# A helical minibinder against Plexin-A4

The target was an IPT/TIG domain of mouse Plexin-A4, a semaphorin receptor. The site was a patch of beta strands and adjoining loops, with both hydrophobic and polar side chains.

Target sequence: PVFEAFSPSGILELKPGTPIILKGKNLIPPVAGGNVKLNYTVLVGEKPCTVTVSDVQLLCESPNLIGRHKVMARVGGMEYSPGMVYIAP

Starting binder, 80 residues: MSMRISRLLRKLAAGKDSSREIAADINRLAAEASGKDREIFAIYRGHLRNIMQNASSESDARKHLRLMLMVLRLQVEAAS

On the target, the strands presented Ile21, Val51, Thr52, Val53, Gln57 and Leu59, while the loops added Pro19, Ile28, Lys37, Thr50 and Ser54. Binder helices 3 and 4 faced this surface.

All structures and binding changes were computed, not measured in the lab. Each mutant was made from, and compared with, the best design so far, called the working design. Mutations always refer to the binder.

## The two contact helices

For H64W/M68L, predicted affinity was sharply lowered. On helix 4, His64 had touched target Thr50 and Thr52 and hydrogen-bonded to the Val51 backbone, while binder Met68 lay against target Leu59. The mutant could not be placed reliably. Tryptophan may have been too bulky, but neither mutation was tested alone, and the starting design was retained.

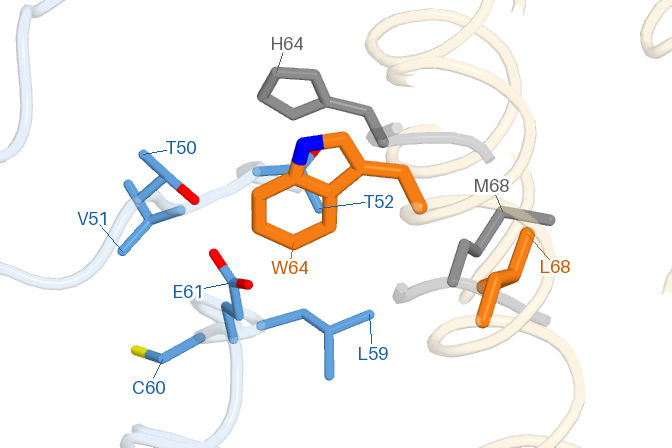
H64W/M68L near target Thr50, Thr52 and Leu59, with old side chains gray, new ones orange and target residues blue. Throughout, dashed lines are the polar contacts of just the one model drawn; the text follows the consensus of the predictions, so the two can differ.

Y44W/I51L did essentially nothing to predicted binding. On helix 3, Trp44 kept tyrosine's contact with target Leu59, reached Thr52, Val53 and Ser54, and hydrogen-bonded to Gln57. However, binder Leu51 only grazed target Thr52, where isoleucine had packed, and binder His47 lost some contacts. Gains and losses may have cancelled, and the pair was not kept.

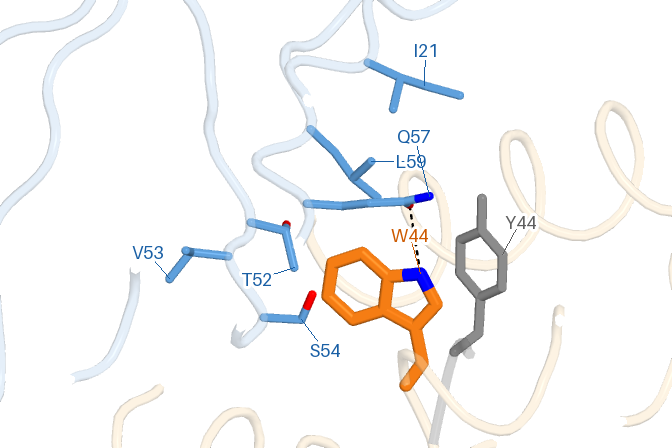
Y44W beside target Thr52, Ser54, Gln57 and Leu59.

For V71A/L74Q, binding was expected to rise greatly. On helix 4, Ala71 kept valine's contacts with target Pro19 and Leu59, though not Ile21. Binder Leu74 had rested on target Pro19, which glutamine merely brushed. Meanwhile, binder Ile43 gained target Val56 and Gln57, and binder Tyr44 also packed against that glutamine. Less hydrophobic bulk on helix 4 perhaps let helix 3 settle closer. This became the working design.

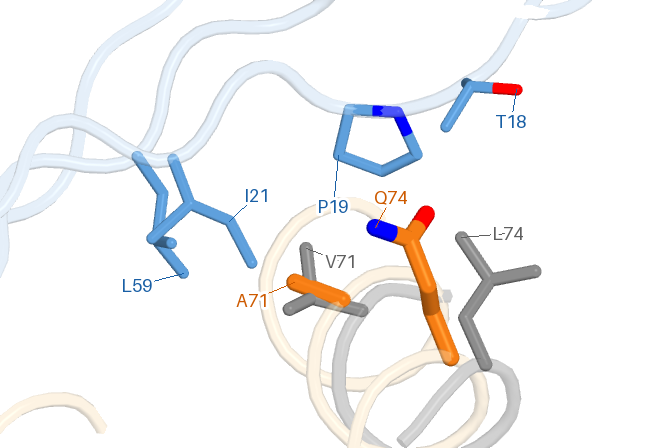
V71A/L74Q among target Thr18, Pro19, Ile21 and Leu59.

With N27L/Y44H, the design ended up binding better in the prediction. Binder His44 preserved tyrosine's hydrogen bond to target Gln57 but shed its packing on Gln57 and Leu59, suggesting that a smaller polar ring sufficed. Position 27, on helix 2, had no lasting target contact before or after. The contacts did not explain the gain, and both mutations were carried forward.

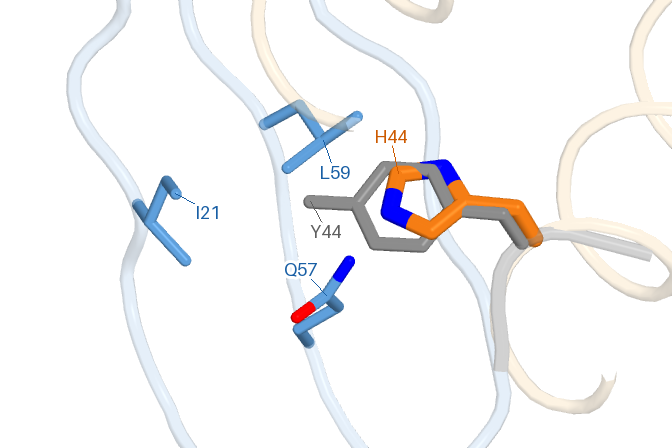
Y44H with target Ile21, Gln57 and Leu59.

## Around the edges of the strands

H64K/Q75E was predicted to underperform the working design. Binder Lys64 only skimmed the surface, losing histidine's bond to the target Val51 backbone. Glu75, on helix 4, retained glutamine's packing on target Ile21 and bond to Gln57, but binder His44 and His47 lost hydrogen bonds. A flexible lysine may have anchored the helix less well than a compact ring. The pair was dropped.

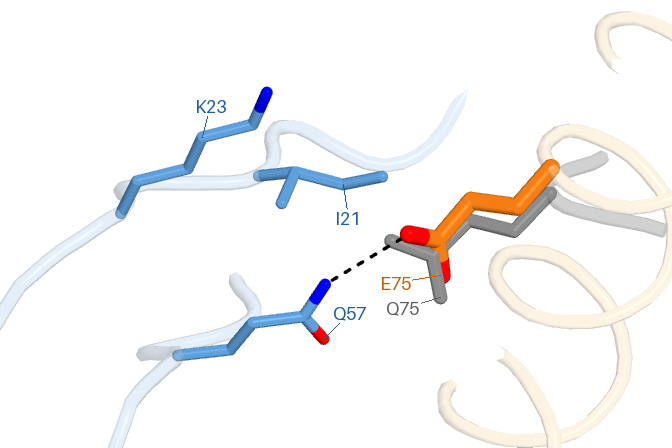
Q75E near target Ile21, Lys23 and Gln57.

With I51V/K63N, modelled affinity was much lower. Both side chains became shorter: binder Val51 scarcely reached target Thr52, and Asn63, on helix 4, lost lysine's packing against target Thr50. Binder His44 and His47 also lost their bonds to target Gln57. Reaching the two threonines may have steadied the wider interface, and neither mutation was kept.

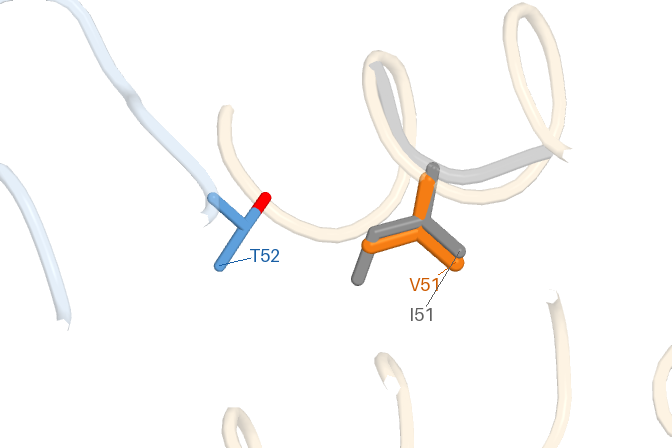
I51V beside target Thr52.

N50E/Q74V improved predicted binding slightly. On helix 3, Asn50 had bonded to the target Val53 backbone; glutamate instead lay against target Ile28 and formed a salt bridge with Lys37. Binder Val74 stayed marginal, like the glutamine before it, while binder His64 and Met68 picked up target Thr52 and Leu59, respectively. Pairing opposite charges plausibly helped, although its effect was not isolated. This became the working design.

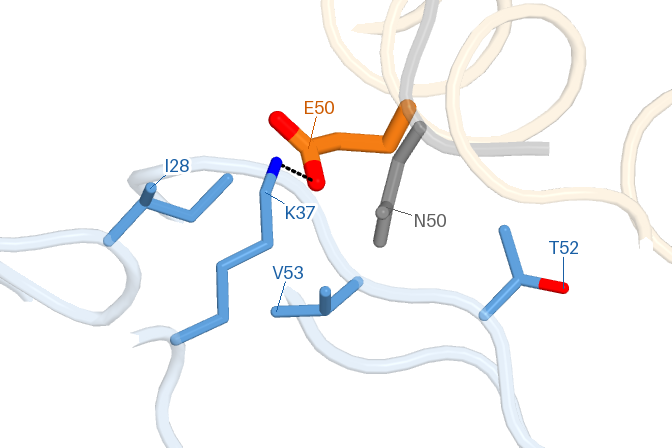
N50E with target Ile28, Lys37 and Val53.

As for I43H/H64Y, the mutant was modelled as binding worse. On helix 3, His43 kept isoleucine's contact with target Val56 but lost Gln57. Binder Tyr64 still met target Thr50 but gave up Thr52 and the Val51 backbone bond, perhaps because its hydroxyl lay too far out to replace a histidine nitrogen. The working design stood.

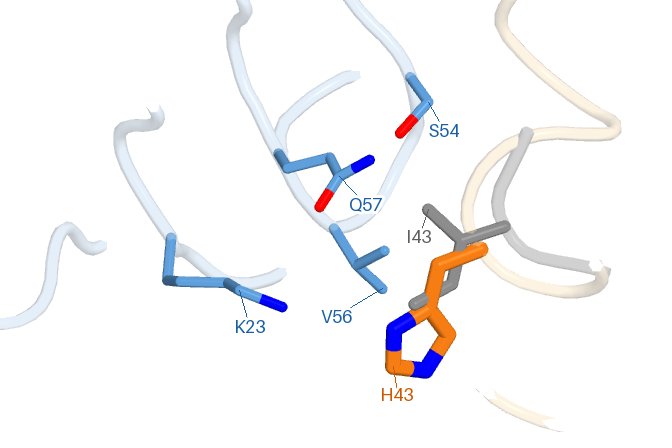
I43H near target Ser54, Val56 and Gln57.

E58D/Q75L ranked far below the working design in predicted binding. Position 58, on helix 4, had no steady target partner in either form. Binder Leu75 still touched target Ile21 but could not hydrogen-bond to Gln57, and binder His47 lost its hold on target Thr52 and Val53. New contacts elsewhere apparently did not compensate, and the pair was discarded.

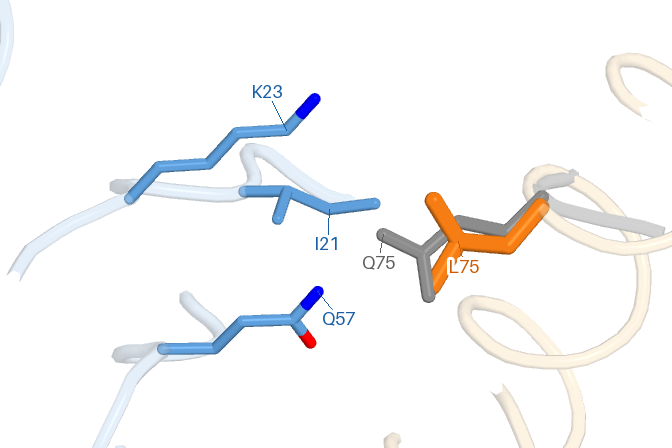
Q75L beside target Ile21, Lys23 and Gln57.

## Across the strand face

For H47T/L67F, computed affinity dropped steeply. On helix 3, His47 had spanned target Thr52, Val53, Ser54, Gln57 and Leu59, bonding to both backbone and side chains. On helix 4, Leu67 had nestled among target Pro19, Thr50, Val51, Leu59, Cys60 and Glu61. With both replaced, no trustworthy bound arrangement emerged to explain the loss. Neither was kept.

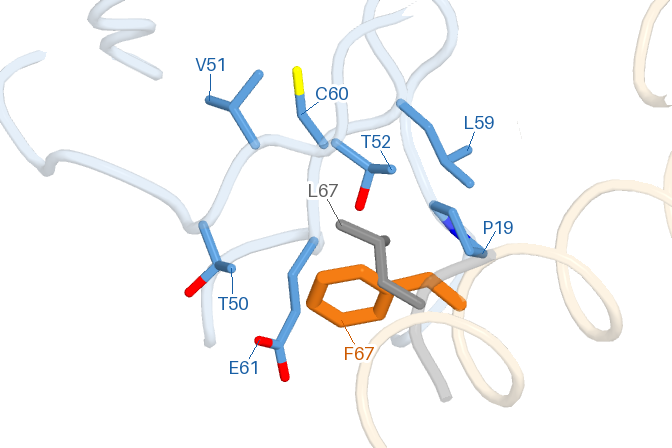
L67F among target Pro19, Thr50, Leu59 and Glu61.

H47F/V74W greatly reduced predicted binding. Binder Phe47 touched the same residues as histidine but, lacking ring nitrogens, made none of its hydrogen bonds. Binder Trp74 packed against target Thr18 and Ile21, where valine had made little contact, while binder His44 lost its bond to target Gln57. Packing seemingly could not replace polar bonding, though tryptophan's bulk may also have hurt. Both were dropped.

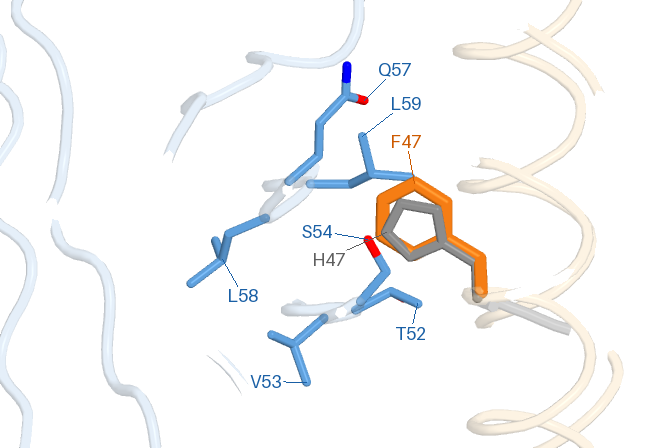
H47F with target Val53, Ser54, Gln57 and Leu59.

For H47A/Q75E, binding was expected to fall sharply. Binder Ala47 hardly reached the surface histidine had covered and made none of its bonds. Binder Glu75 kept target Ile21 but this time lost the Gln57 bond, and binder Ile43 came away from target Val56 and Gln57. Removing the ring probably loosened this whole region. The working design was unchanged.

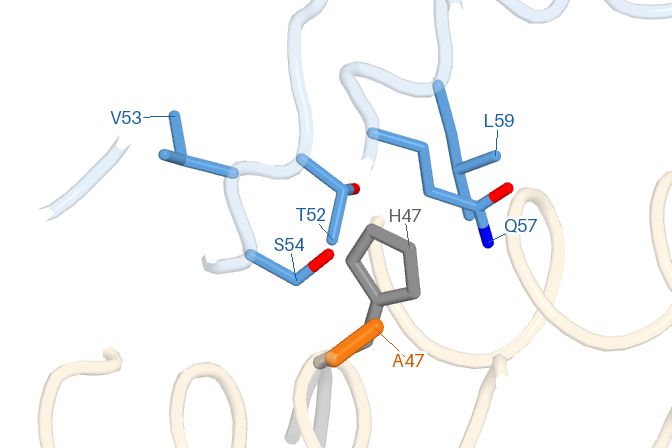
H47A near target Thr52, Ser54, Gln57 and Leu59.

With I51H/R66E, the design ended up binding far worse in the prediction. Binder Ile51 had rested on target Thr52, and Arg66, on helix 4, had lightly touched target Glu61. A polar ring at the first position or charge repulsion at the second could have been responsible, but the mutant's placement was too uncertain to tell. It was set aside.

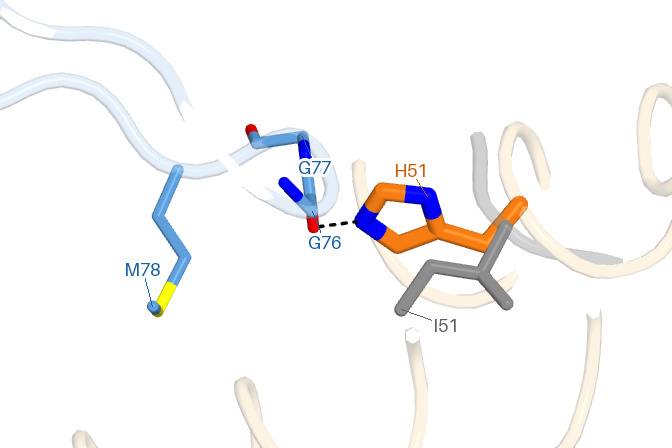
I51H, with the old binder laid onto the new pose, near target Gly76, Gly77 and Met78.

Q53T/L67F was predicted to trail the working design by a wide margin. On helix 3, Thr53 lost only glutamine's faint contact with target Lys37. Binder Phe67 kept all of leucine's partners, yet binder His47 lost its bonds to target Ser54, and binder His64 left target Thr52. The larger ring may have shifted the helices. Neither mutation was carried forward.

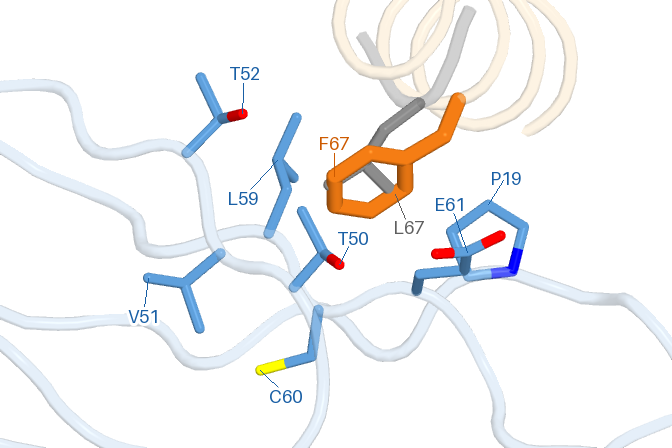
L67F beside target Pro19, Val51, Leu59 and Cys60.

For I51Q/Q75Y, predicted affinity was greatly lowered. The mutations replaced binder Ile51, a hydrophobic partner for target Thr52, and binder Gln75, which had engaged target Ile21 and Gln57. No dependable pose was found, so the cause remained unclear, and the working design stood.

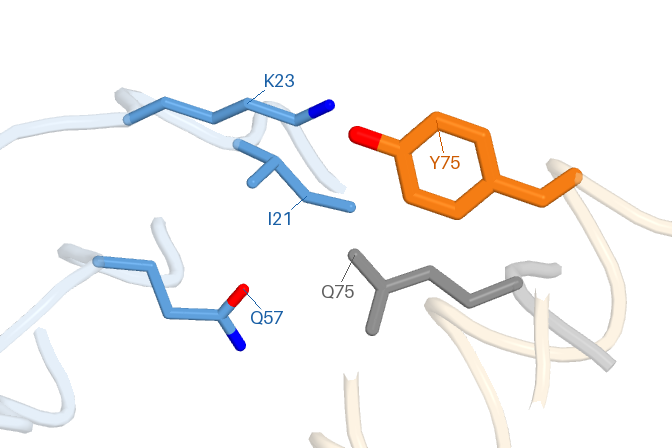
Q75Y with target Ile21, Lys23 and Gln57.

## The whole interface

The best design carried N27L/Y44H/N50E/V71A/L74V. Its interface was modelled with confidence, and it was predicted to bind far better than the start.

Final sequence: MSMRISRLLRKLAAGKDSSREIAADILRLAAEASGKDREIFAIHRGHLREIMQNASSESDARKHLRLMLMALRVQVEAAS

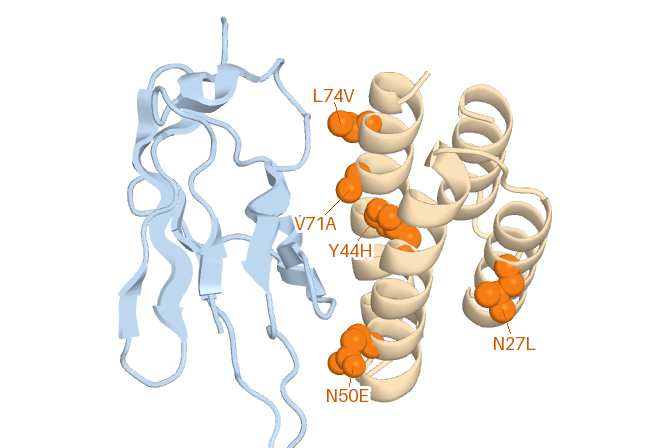
The final complex, with the target pale blue, the binder pale orange and side chains that differ from the start as orange spheres.

The predictions favored an interface centered on binder His47, hydrogen-bonding to target Val53, Ser54 and Gln57, and binder Leu67, packed near target Pro19 and Leu59. Around these they favored hydrophobic Ile51 against target Thr52, His64 bonding to the target Val51 backbone, and polar His44 and Gln75 engaging target Gln57. The preferred binder also had a small residue at 71, little contact at 74 and, more tentatively, an acid at 50 facing target Lys37.

Because mutations came in pairs, these preferences remained inferences. The predictions argued against replacing binder His47 or His64, enlarging Leu67 to phenylalanine, making Ile51 shorter or polar, or putting leucine or tyrosine at 75. Overall, they favored close packing that left the hydrogen bonds to the target intact.